# Editing a nanobody against an Arm DNA-binding protein

The target is an Arm DNA-binding domain-containing protein from Enterobacter.

Target sequence: MQINFTNKAIENLAPKDKSYIAYHASGERGTGRVGIRVYPSGRKTFMYRHFVGKSAKFEKLGIYPDMTISSAL

Starting nanobody: QVQLQESGGGLVQAGGSLRLSCAASGSTFSLNNFGWYRQAPGKEREFVATILSGGTAYYADSVKGRFTISRDNAKNTVYLQMNSLKPEDTAVYYCAVDDPRVFPRYYGFAYWGQGTQVTVSS

Predicted complex (target, then binder):
């Protein structure tokens, strides 16, 4: 799923039975894409998905809201 | 280090009500998110409810409208009010708490209680 990153939109992402990722809708950062992972606990973390060959790789960026949207993008 | 102690479990007839408590110690309670999970014999641990530090609550579909999670920051206690209980609600109920300073893993809860048994007879 994709969303435009604002504090309001991120805060409205509801926790579910399993973690999920919402990706930033405005395009890529370098060769990858920034997302926010939402945990069942309601914790939220920025992450970066990119590719090494055909394999997707996921990197931790930081904890929302300690890491800001502008810092993640 | 956070410690969680559940209480309030027991035997209840179908249609009845029960309130679980989870006393927390060793944390800044008002800053934490809490959850309730349950596990029946031979089954995987199942999400029941989450309450955020700000008080917003979320529920599994199977318990919506019957269960209410709440918190009392003055008493460092989280509650699960369970109404209209069914035999299918029989399980060990676990309280869980996050650690907002640690990068989350798995469910995103860092500490878990020992559990309290709830048995709903038909």
């Amino acid at each position: 799923m994709q969303i435009n990153f604002t504090n309001k939109a991120i805060e409205n992402l509801a926790p579910k039975d399993k973690s999920y990722i919402a990706y930033h809708a405005s395009g890529e950062r370098g060769t990858g894409r920034v997302g926010i992972r939402v945990y069942p606990s309601g914790r939220k973390t920025f992450m970066y998905r990119h590719f090494v060959g055909k394999s997707a790789k996921f990197e931790k960026l930081g904890i929302y809201p300690d890491m800001t949207i502008s810092s993640a993008l | 280090q956070v410690q969680l102690q559940e209480s309030g479990g027991g035997l209840v007839q179908a249609g009845g009500s029960l309130r679980l408590s989870c006393a927390a110690s060793g944390s800044t309670f008002s800053l934490n998110n809490f959850g309730w999970y349950r596990q029946a014999p031979g089954k995987e641990r199942e999400f029941v409810a989450t309450i955020l530090s700000g008080g917003t609550a979320y529920y599994a579909d199977s318990v919506k409208g019957r269960f209410t999670i709440s918190r009392d920051n003055a008493k460092n206690t989280v509650y699960l009010q369970m109404n209209s209980l069914k035999p299918e609600d029989t399980a060990v109920y676990y309280c869980a708490v996050d650690d907002p300073r640690v990068f989350p893993r798995y469910y995103g809860f860092a500490y878990w209680g020992q559990g309290t048994q709830v048995t709903v007879s038909s």

All structures and binding outcomes here come from computation, and none has been measured.

## Mutant 1

Q: The starting nanobody is the first template. Its CDR3 residue P104 rests against target Y39, R43 and T45, and its backbone hydrogen-bonds to Y39. What does P to H at position 104 do?

A: The mutant is predicted to bind worse. H104 adds a backbone hydrogen bond to target K60 but leaves T45. Target R43 gains a salt bridge with binder D98 and loses its bonds to the backbone of binder D99 and V102. Rigid proline probably helps shape this loop.

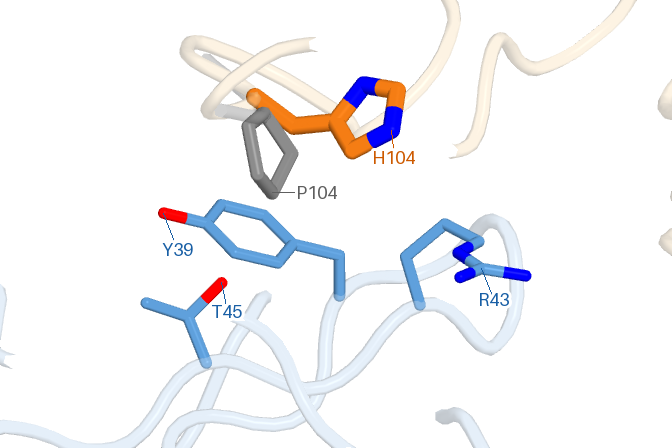
P to H at position 104, with the old side chain gray, the new one orange, and target Y39, R43 and T45 blue. Throughout, dashed lines are the polar contacts of just the one model drawn; the text goes by what most predictions agree on, which may be fewer bonds.

## Mutant 2

Q: In CDR3, Y106 grazes target Y39 and P40, while F109 leans on target S41. What follows from Y to T at position 106 with F to L at position 109?

A: The pair is predicted to diminish binding greatly, and no reliable pose emerges. The aromatic rings may support the loop, but their effects cannot be separated.

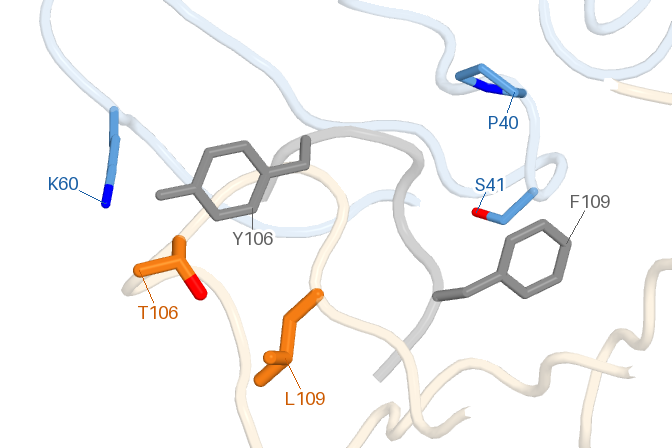
Y to T at position 106 and F to L at position 109, overlaid on the earlier pose near target P40, S41 and K60.

## Mutant 3

Q: The backbone of binder P100 hydrogen-bonds to target R43, and binder R105 brushes target Y39. How do P to S at position 100 and R to W at position 105 fare?

A: These CDR3 edits are predicted to destabilize the complex severely. Without a trustworthy pose, contacts cannot show which is responsible.

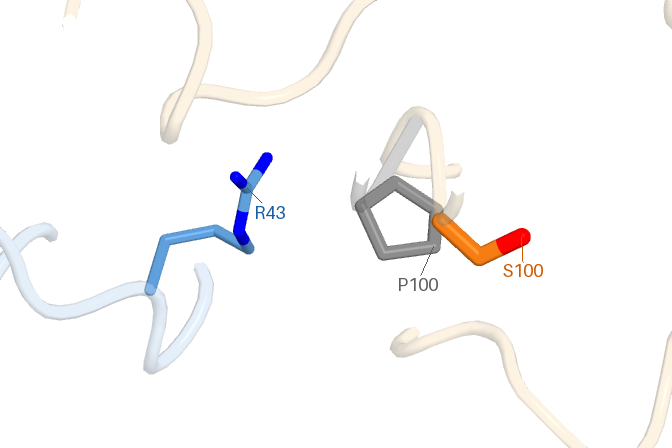
P to S at position 100, overlaid on the earlier pose beside target R43.

## Mutant 4

Q: F103 in CDR3 nestles against target T45, K60, G62 and I63. What is the effect of F to L at position 103?

A: This mutant is predicted to bind far worse, and its placement is uncertain. Leucine is also hydrophobic, so this template probably depends on the ring's size or flat shape.

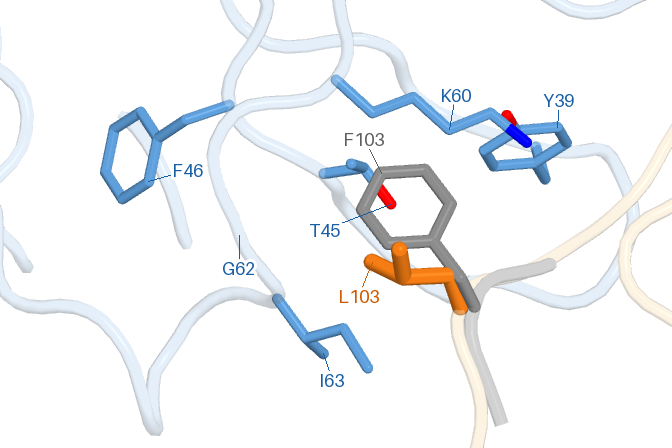
F to L at position 103, among target residues including T45, K60, G62 and I63.

## Mutant 5

Q: N33 in CDR1 hydrogen-bonds to the backbone of target S41. What happens with N to S at position 33?

A: The edit is predicted to diminish binding. Serine keeps the bond, so the contacts do not explain the loss.

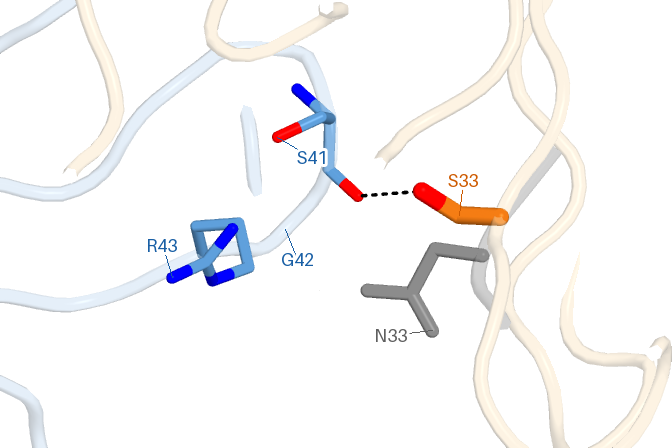
N to S at position 33, beside target S41, G42 and R43.

## Mutant 6

Q: In CDR3, D98 lies against target R43 and D99 offers it a backbone hydrogen bond. What comes of D to E at position 98 with D to N at position 99?

A: The mutant is predicted to bind much worse, with no dependable pose. Lengthening one acid or neutralizing the other may disturb the loop beside the positively charged arginine.

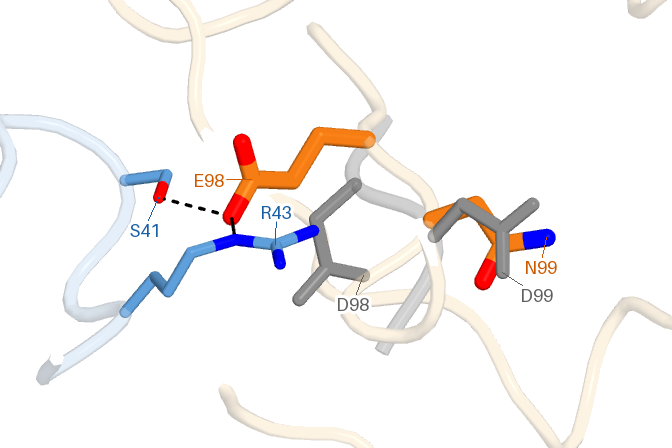
D to E at position 98 and D to N at position 99, near target S41 and R43.

## Mutant 7

Q: Binder N33 bonds to the backbone of target S41, and binder F103 covers target T45, K60, G62 and I63. What about N to D at position 33 with F to R at position 103?

A: Together they are predicted to destabilize the complex greatly, leaving the new contacts unresolved. Both edits introduce charge, which may be costly to bury.

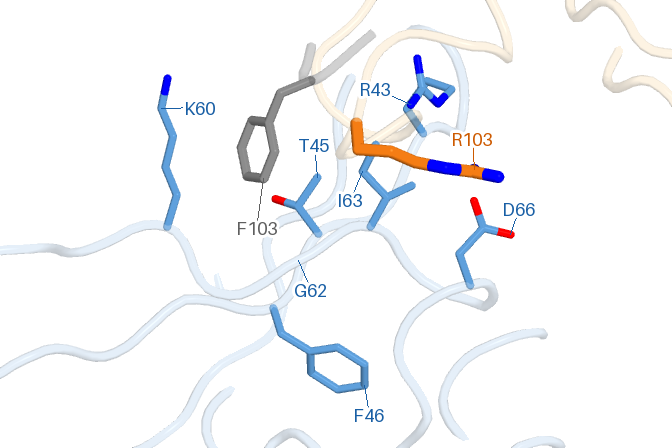
F to R at position 103, overlaid on the earlier pose near target T45, K60, G62 and I63.

## Mutant 8

Q: Binder Y106 only skims target Y39 and P40. How does Y to W at position 106 compare with the template?

A: It is predicted to bind worse. Tryptophan makes no lasting target contact, so the larger ring apparently adds bulk without useful packing.

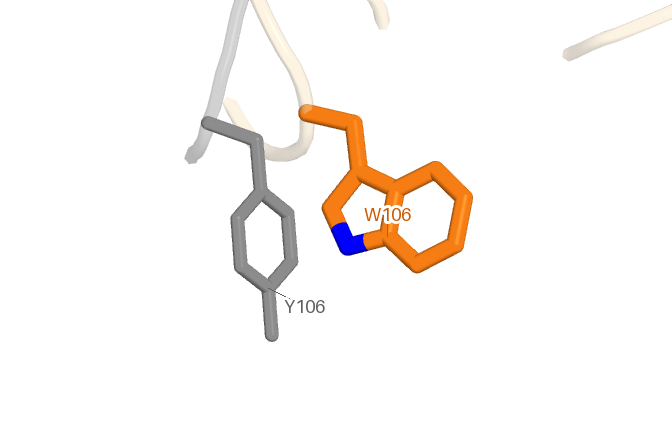
Y to W at position 106, with no target residue near enough to draw.

## Mutant 9

Q: Binder P104 touches target Y39, R43 and T45, and the backbone of binder G108 bonds to target S41. What do P to S at position 104 and G to S at position 108 do?

A: They are predicted to diminish binding sharply, and no convincing pose is found. Proline restricts the backbone and glycine permits unusual turns, so either replacement could reshape CDR3.

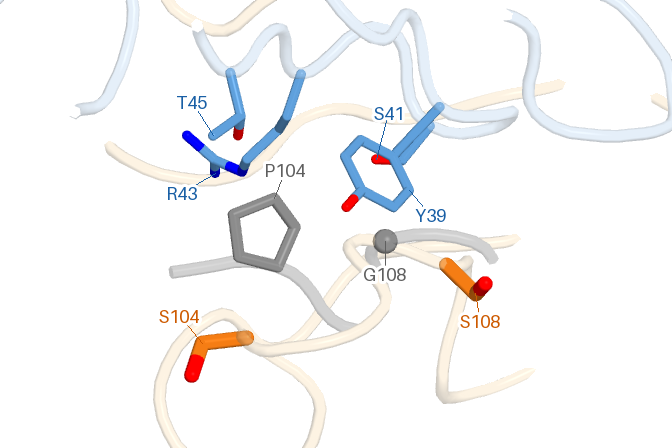
P to S at position 104 and G to S at position 108, with target Y39, S41, R43 and T45.

## Mutant 10

Q: L52 in CDR2 makes glancing contact with target S41 and G42. What results from L to N at position 52?

A: The edit is predicted to destabilize the complex. Asparagine holds no persistent contact, and binder T50 loses its bond to the backbone of target P40 and its packing against S41. Leucine may help seat this part of CDR2.

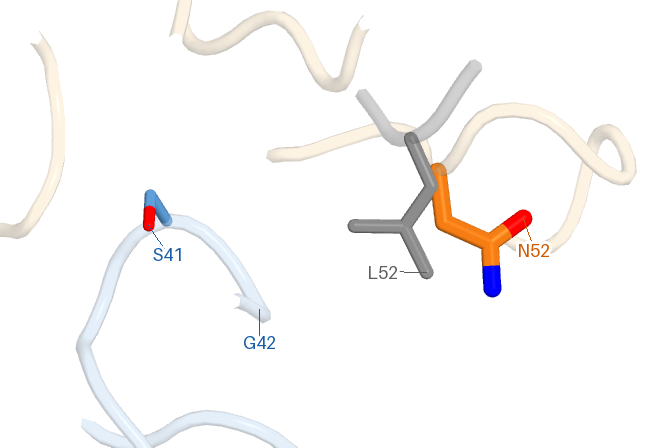
L to N at position 52, near target S41 and G42.

## Mutant 11

Q: Binder N33 and T50 hydrogen-bond to the target backbone at S41 and P40, respectively, and T50 also touches S41. How does N to D at position 33 fare with T to S at position 50?

A: The mutant is predicted to bind far worse and cannot be placed reliably. Aspartate lacks asparagine's hydrogen-bond donor and serine lacks threonine's methyl group, and either loss could matter.

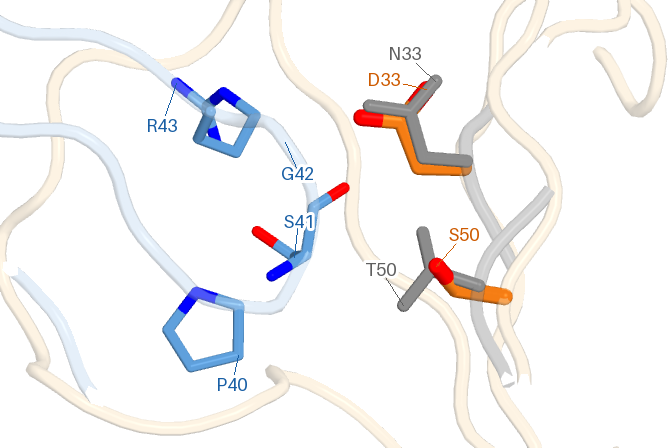
N to D at position 33 and T to S at position 50, overlaid on the earlier pose along target P40 to R43.

## Mutant 12

Q: Y58 in CDR2 sits against target A14 and P15. What does Y to F at position 58 do?

A: It is predicted to leave binding about the same, and the template stays. Phenylalanine touches the same residues, suggesting that the hydroxyl contributes little.

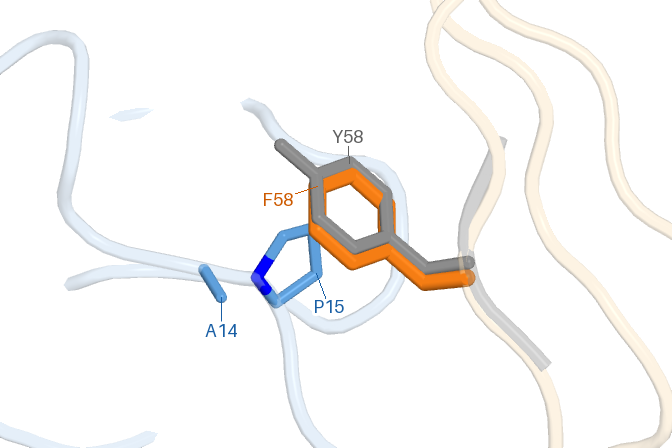
Y to F at position 58, beside target A14 and P15.

## Mutant 13

Q: Binder Y58 still meets target A14 and P15. What does Y to G at position 58 do?

A: The edit is predicted to boost binding, and this mutant becomes the template. Glycine scarcely reaches target P15, but binder T50, L52 and T56 now settle against target P15, G42 and A14, respectively. Removing the ring, which phenylalanine retains, probably lets the rest of CDR2 approach.

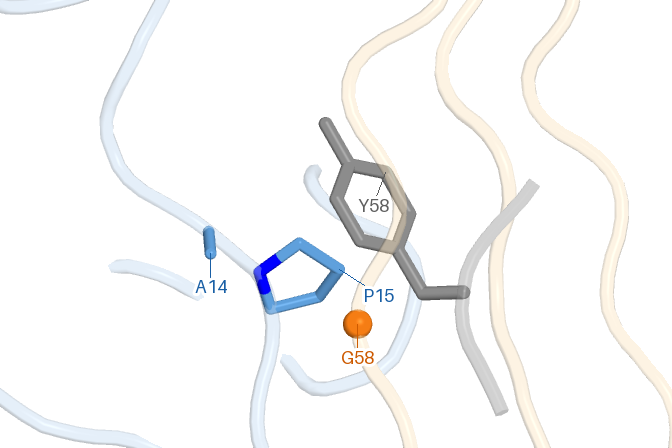
Y to G at position 58, beside target A14 and P15.

## Mutant 14

Q: Binder N33 bonds to the backbone of target S41, and binder Y106 grazes target Y39 and P40. What follows from N to F at position 33 with Y to R at position 106?

A: The pair is predicted to destabilize the complex severely, with no credible pose. Phenylalanine cannot supply the side-chain hydrogen bond, though the arginine may share the blame.

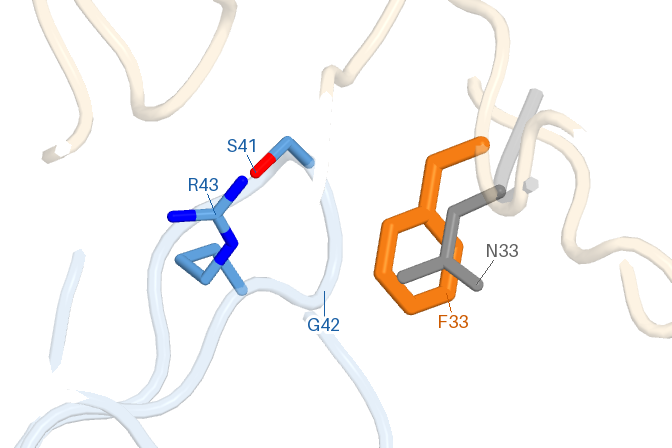
N to F at position 33, near target S41, G42 and R43.

## Mutant 15

Q: In CDR3, R101 has no lasting target contact, while P104 meets target Y39, R43 and T45. What happens with R to V at position 101 and P to E at position 104?

A: The mutant is predicted to bind worse. Binder E104 and D98 form salt bridges with target K60 and R43, respectively, and binder F103 gains contact with target Y39 and R43. However, binder D99, P100 and V102 lose their backbone bonds to target R43. As in mutant 1, new charge pairing seems not to repay a loosened backbone grip.

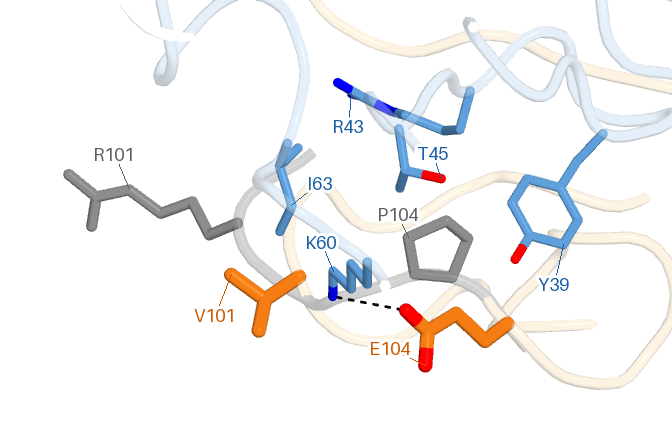
R to V at position 101 and P to E at position 104, near target Y39, R43, T45 and K60.

## Mutant 16

Q: T56 in CDR2 touches target A14, and G108 in CDR3 bonds through its backbone to target S41. What comes of T to W at position 56 with G to W at position 108?

A: These edits are predicted to diminish binding greatly. The pose is unresolved, but either bulky ring could crowd the interface.

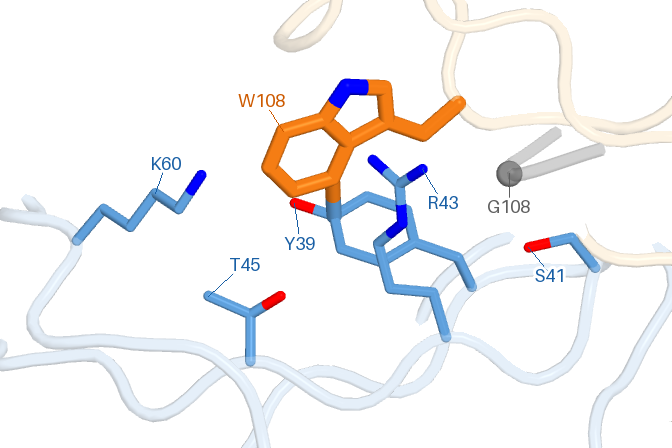
G to W at position 108, near target Y39, S41, R43, T45 and K60.

## Mutant 17

Q: Binder P100 bonds through its backbone to target R43. Binder Y107 rests on target P40, and its backbone bonds to target S41. How do P to S at position 100 and Y to L at position 107 fare?

A: The pair is predicted to stabilize the complex, and both edits join the template. S100 lies against target R43, while L107 contacts target Y39, R43, T45 and I63 and keeps a backbone bond to S41. Binder T56 gains a hydrogen bond to target N12. Target R43 now bonds to the backbone of binder Y106 instead of D99, P100 and V102, and binder F103 leaves target T45.

CDR3 appears to rearrange, with nonpolar leucine taking over part of the patch that F103 covered. Neither edit is tested alone, and the same serine appears in the much poorer mutant 3, so the credit belongs to the pair.

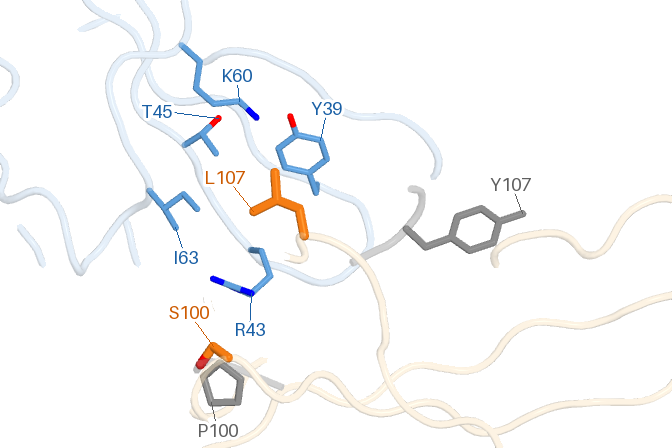
P to S at position 100 and Y to L at position 107, with the old binder overlaid on the new pose near target Y39, R43, T45 and I63.

## What this target wants from a binder

The best design is mutant 17, carrying Y to G at position 58, P to S at position 100 and Y to L at position 107. It is predicted to bind far better than the start, with moderate confidence in the modelled interface.

Final nanobody: QVQLQESGGGLVQAGGSLRLSCAASGSTFSLNNFGWYRQAPGKEREFVATILSGGTAGYADSVKGRFTISRDNAKNTVYLQMNSLKPEDTAVYYCAVDDSRVFPRYLGFAYWGQGTQVTVSS

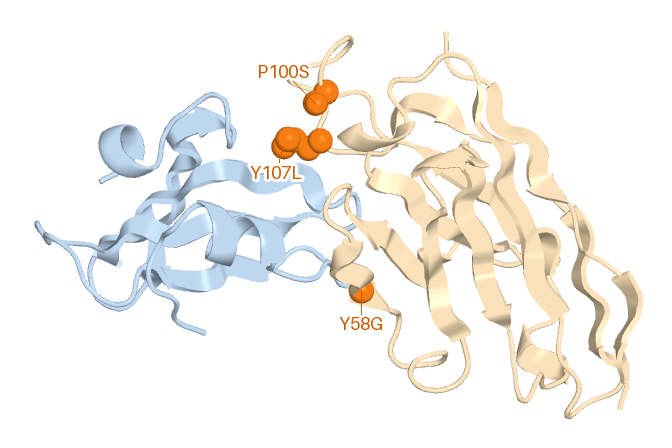
The final complex, with the target pale blue, the binder pale orange and the changed side chains as orange spheres.

The predictions favor hydrogen bonds along target P40 to R43, flanked by nonpolar packing. Binder N33 and T50 supply compact polar side chains that bond to the target backbone, while binder P104, Y106 and L107 bond through their own backbones. Leucine at 107, alongside serine at 100, suits the patch around target Y39, T45 and I63. Glycine at 58 appears to let binder T50, L52 and T56 close in around target A14 and P15. Aromatic binder residues complete the interface, F47 against target K16, D17 and P40, and F109 against target S41.

The predictions disfavor the tested replacements of binder N33, L52, P104 and Y106, and trading backbone bonds to target R43 for salt bridges. They also favor keeping the ring of binder F103, although that evidence precedes the loop's apparent rearrangement.